The target was the ABM domain-containing protein from Ciceribacter.

Target sequence: MEKAYELVVYDVADRESAIAARESIKAILSTFPGYLGWRTLAAADGSAKLADMVTWRSLDDAKSAAKKVESDPAFAPFMAHVAGINLMGHFSEV

Starting nanobody, numbered sequentially along the chain: DVQLQASGGGSVQAGGSLRLSCVASQNISDFALLGWYRQVPGSQRERVALIFGSIIVYAGSVEGRFTISRDNAKNSIYLQMNNLKPEDSAVYYCRADGNGAYWGQGTQVTVSS

All structures and binding outcomes described here were predicted by computation rather than measured.

## Trial 1: L33→R and I55→V

The nanobody mutations L33→R in CDR1 and I55→V in CDR2 together scored below the starting design, which remained the current lead. L33 had packed against target strand residues G84 and I85, and I55 against helical residues E70, F75, A76 and M79. The variant could not be placed reliably on the target. Either a charge at a nonpolar contact or a shorter reach toward the helices could have been responsible.

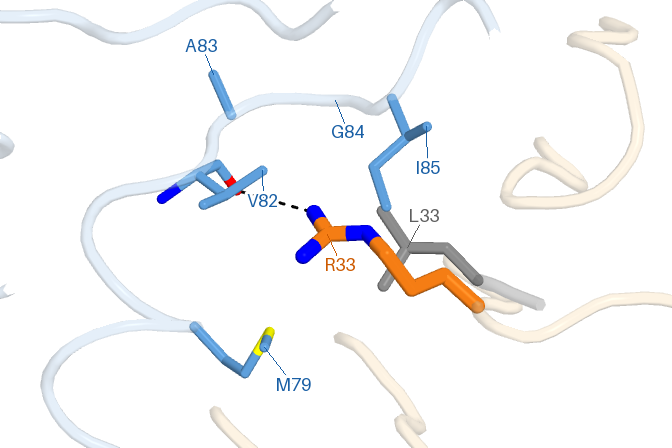
L33→R near target V82, G84 and I85, with the old side chain in gray, the new one in orange and target residues in blue. Throughout, dashed lines are the polar contacts of just the one model drawn; the text counts only contacts that most of the models share.

## Trial 2: G53→K

G53→K in CDR2 was predicted to be very harmful. The glycine had only grazed target E70, and although lysine might in principle pair with glutamate, no dependable binding mode emerged. The loop may have needed glycine's small size or backbone freedom.

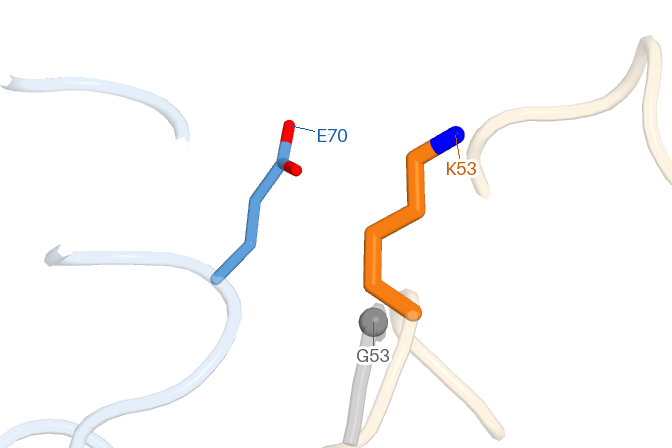
G53→K beside target E70.

## Trial 3: F52→L

With F52→L in CDR2, the nanobody was predicted to bind much more weakly. The phenylalanine had spanned target V69, E70 and M79 in the helices and M88 in the strand. Leucine left the complex poorly defined, suggesting that a smaller aliphatic group could not replace the broad ring.

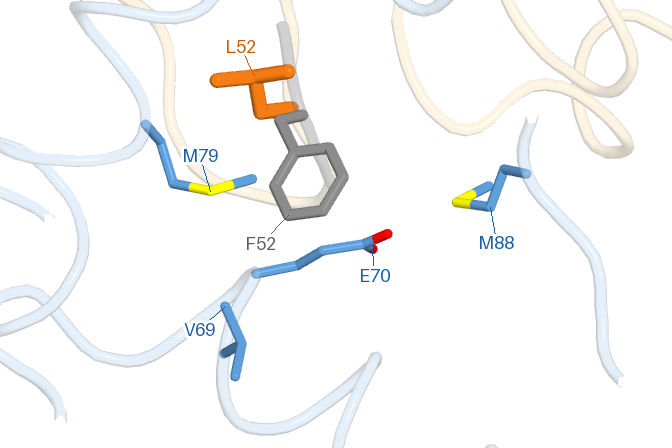
F52→L among target V69, E70, M79 and M88.

## Trial 4: L33→P

L33→P scored far below the current lead. Leucine's packing on target G84 and I85 gave way to an uncertain placement. Proline has less reach and restricts the backbone, and either property could have disturbed CDR1.

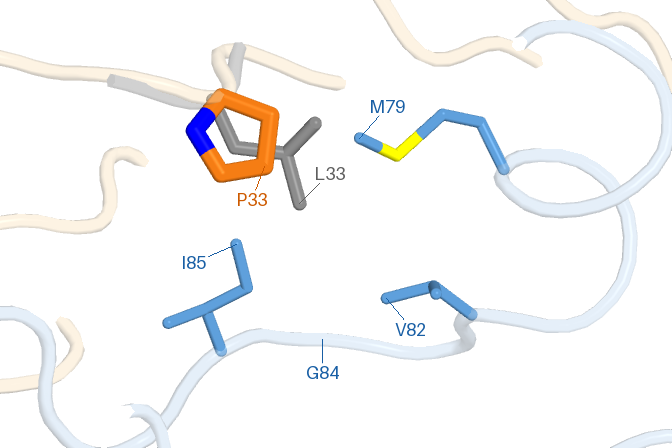
L33→P near target G84 and I85.

## Trial 5: I55→K and N99→S

The pairing of I55→K with N99→S in CDR3 came out far behind in the prediction, without a settled pose. N99 had made no consistent target contact, whereas I55 had lain against target E70, F75, A76 and M79. A charge on that largely nonpolar patch was a plausible cause, though it was not tested alone.

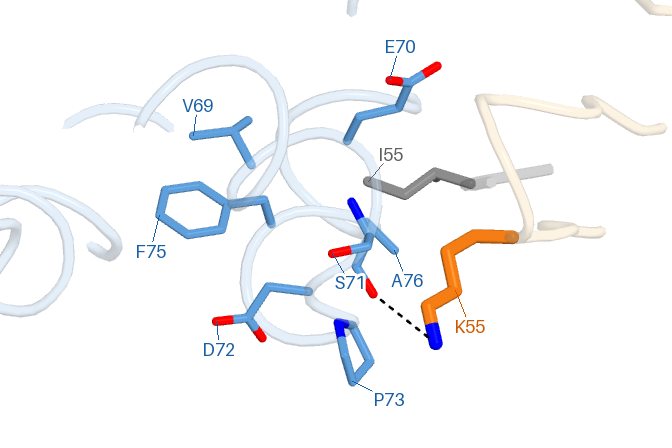
I55→K near target E70, F75 and A76.

## Trial 6: D97→N and N99→G

Two CDR3 mutations, D97→N and N99→G, were jointly predicted to be harmful. D97 had packed on target I85 and hydrogen-bonded to its backbone, while N99 had lacked a regular partner. The variant's position was unresolved. Losing the carboxylate or loosening the loop with glycine might each have contributed.

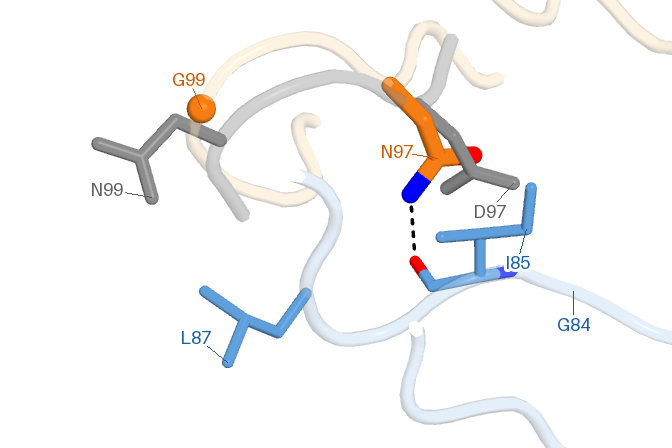
D97→N and N99→G near target G84, I85 and L87.

## Trial 7: I55→F and V57→I

Combining I55→F and V57→I in CDR2 gave a design that scored far below the current lead. Both original residues had rested on the target helices, I55 on E70, F75, A76 and M79, and V57 on M79 and A80. No trustworthy complex was obtained. The ring, alone or together with the enlarged neighbor, may have crowded this surface.

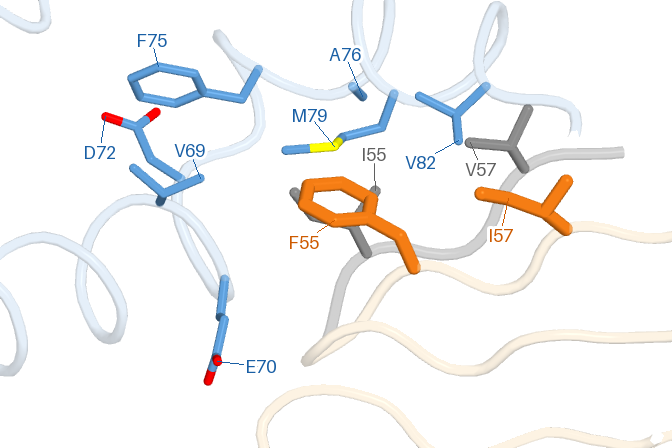
I55→F and V57→I near target E70, F75, A76 and M79.

## Trial 8: A32→L and G98→Y

A32→L in CDR1 and G98→Y in CDR3 came out ahead in the prediction, and this variant became the current lead. Both original residues had merely brushed target M88. L32 now packed on I85 and M88, while Y98 touched them only lightly. Nanobody N99 gained a hydrogen bond to the backbone of target M88, and nanobody G100 formed a backbone-to-backbone bond with target N86, although D97 lost its packing on I85. Fuller coverage of the hydrophobic strand residues and a better-seated CDR3 could both have helped, so neither mutation could be credited individually.

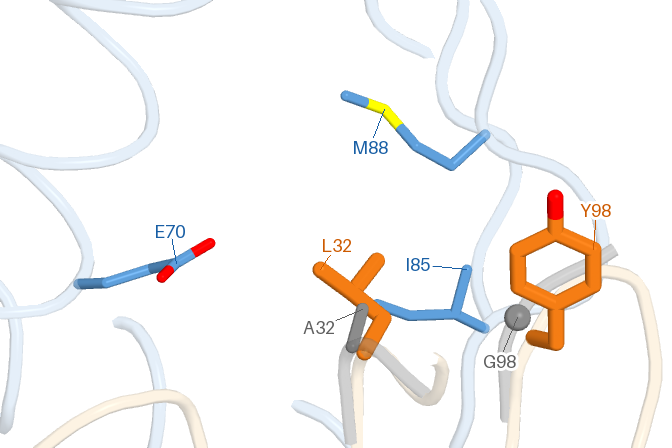
A32→L and G98→Y near target I85 and M88.

## Trial 9: L32→I and G53→S

The variant carrying L32→I and G53→S was predicted to bind much more weakly than the current lead. L32 had covered target I85 and M88, and G53 had just reached E70, but the new design found no clear docking position. Together with the earlier lysine result, this hinted that position 53 had little tolerance for a side chain, though isoleucine's different branching could also have mattered.

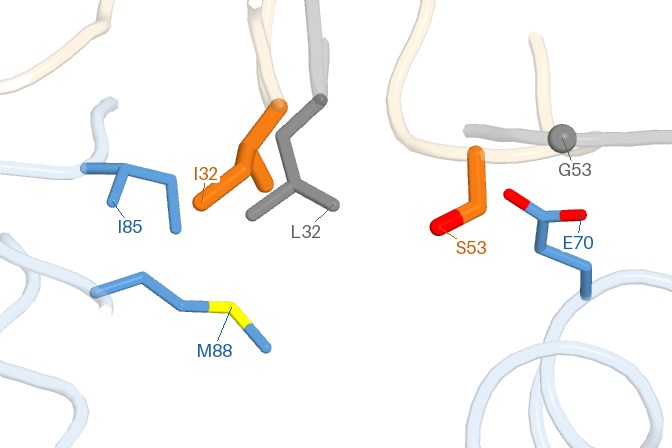
L32→I and G53→S near target E70, I85 and M88.

## Trial 10: G53→K and G100→N

G53→K together with G100→N in CDR3 scored far below the current lead. G53 had sat at the edge of target E70, and G100 had bonded backbone to backbone with N86. The variant's binding geometry was uncertain. Since G53→K alone had been very harmful in the starting design's prediction, little could be concluded about N100.

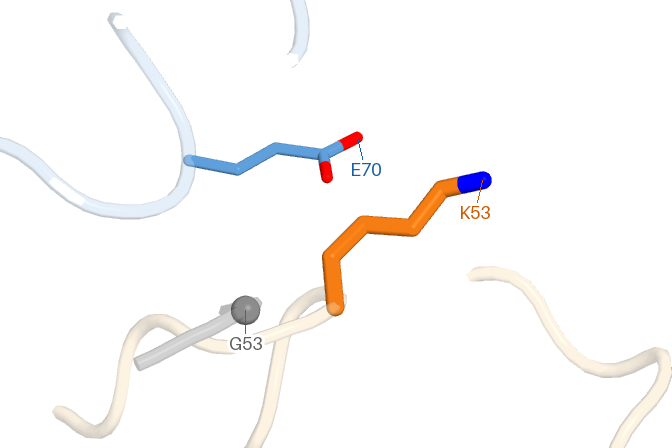
G53→K next to target E70.

## Trial 11: L32→F and G100→T

The prediction placed L32→F with G100→T behind the current lead. F32 packed on target I85 and M88 as leucine had. However, T100 only skimmed N86 in place of glycine's backbone bond, and N99 lost its bond to M88. Nanobody Y37 gained packing on target A83, and nanobody R95 a hydrogen bond to the I85 backbone. These gains apparently did not offset the looser attachment of CDR3, which either mutation might have caused.

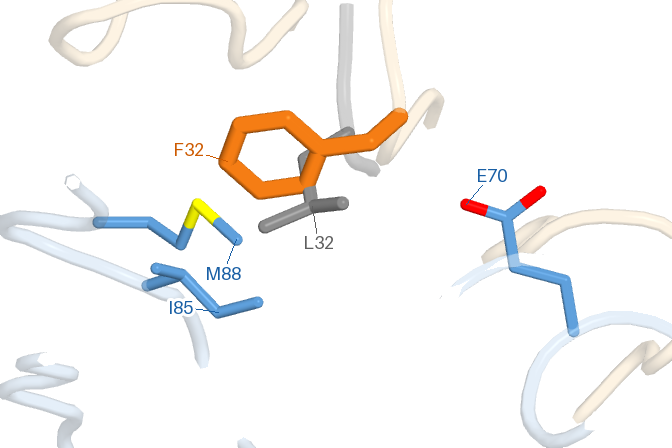
L32→F near target I85 and M88.

## Trial 12: I55→L

I55→L was predicted to be harmless, scoring about level with the current lead, which was retained. Leucine kept the packing on target E70 and F75, exchanged A76 and M79 for S71 and D72, and added a backbone-to-backbone hydrogen bond with E70. A similarly sized aliphatic residue thus seemed able to shift along this surface at little net cost.

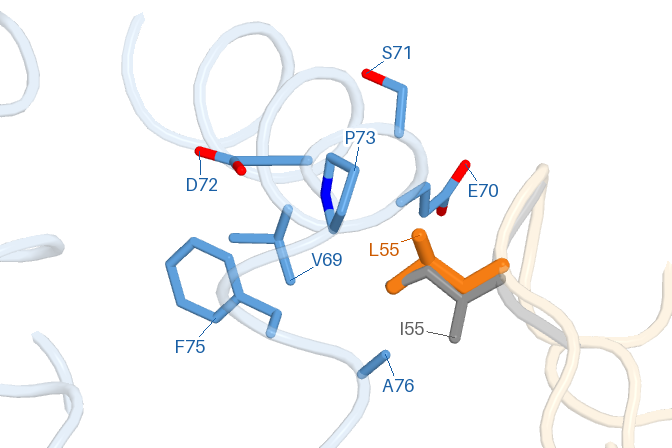
I55→L near target E70, S71, D72, F75 and A76.

## Trial 13: L32→G and L33→I

Changing CDR1 by L32→G and L33→I was predicted to be very harmful. The leucines had together covered target G84, I85 and M88, and without them no convincing pose was found. Removing one side chain and reshaping the other probably undermined packing on the strand.

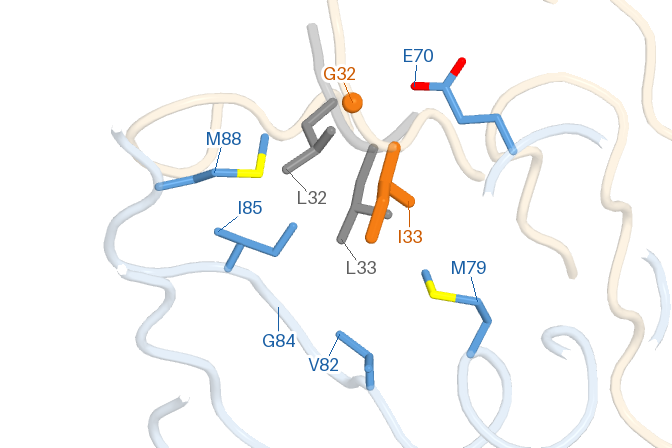
L32→G and L33→I near target G84, I85 and M88.

## Trial 14: S54→A and D97→A

S54→A in CDR2 and D97→A in CDR3 came out far behind in the prediction. S54 had hydrogen-bonded to the backbone of target E70 through both its side chain and its main chain, and D97 had bonded to the backbone of I85. The variant could not be positioned with confidence. Alanine lacks a polar side chain, so the loss of either anchor might have accounted for the result.

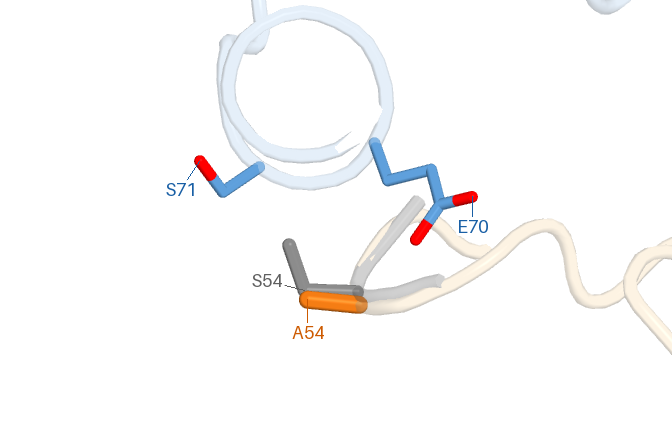
S54→A near target E70 and S71.

## Trial 15: V57→I

With V57→I alone, the nanobody was predicted to bind more tightly, and this design became the current lead. Isoleucine packed on target M79 and A80, as valine had. Elsewhere in the nanobody, D97 regained packing on I85 and I55 lost its contact with M79. The extra carbon may have filled the space against the helix better, although the contacts alone did not establish this. The result also pointed toward F55, or the combination, as the difficulty in trial 7, albeit on a different background.

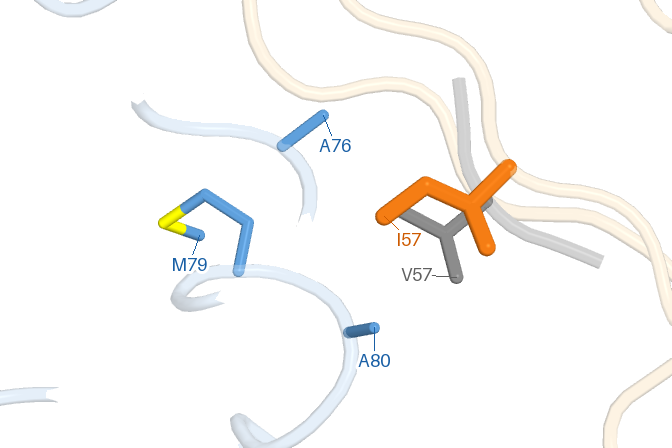
V57→I near target A76, M79 and A80.

## Trial 16: F52→L and N99→G

F52→L combined with N99→G scored far below the current lead. F52 had packed on target V69, E70 and M79, while N99 had packed on L87 and hydrogen-bonded to the M88 backbone. No reliable arrangement was found for the variant. Loss of the ring could have sufficed, as in trial 3, leaving the contribution of G99 unclear.

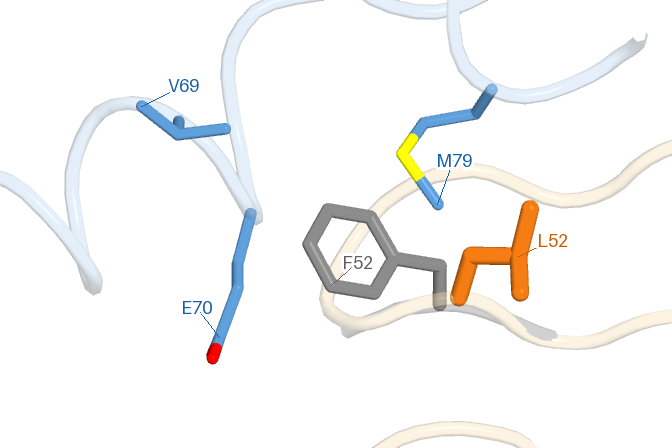
F52→L near target V69, E70 and M79, with the variant laid onto the earlier design's pose.

## Final design

The best design came from trial 15 and carried A32→L, V57→I and G98→Y. It scored far above the starting nanobody, and its interface was predicted with moderate confidence.

Final sequence: DVQLQASGGGSVQAGGSLRLSCVASQNISDFLLLGWYRQVPGSQRERVALIFGSIIIYAGSVEGRFTISRDNAKNSIYLQMNNLKPEDSAVYYCRADYNGAYWGQGTQVTVSS

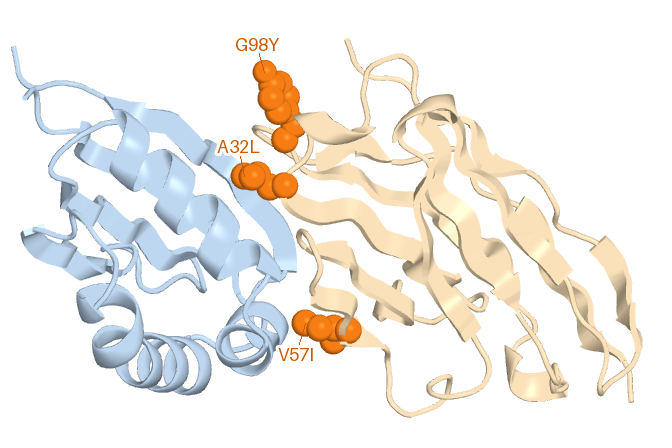
The final complex, with the target in pale blue, the nanobody in pale orange and the side chains changed from the start as orange spheres.

## What the predictions favored

Against the target helices, the predictions favored hydrophobic CDR2 side chains: an aromatic F52 on V69, E70 and M79, isoleucine or leucine at 55 near E70 and F75, and isoleucine over valine at 57 on M79 and A80. Against the strand, they favored leucines at nanobody positions 32 and 33, covering target G84, I85 and M88. Y98 arrived together with L32, and its own value remained unknown.

The polar contacts in the final model went to the target's backbone. Nanobody S54 bonded to E70, framework R47 to A80 and V82, D97 and G100 to I85, and N99 to M88. R47 was never varied, and the others changed only in paired mutations, so the case for keeping them was less direct.

The clearest changes to avoid, each predicted to be very harmful alone, were leucine at 52, lysine in place of G53 and proline at 33. Paired mutations also argued, less firmly, against charge at 33 or 55, a shorter or aromatic residue at 55, glycine at 32, and replacing the residues that hydrogen-bonded to the target's backbone.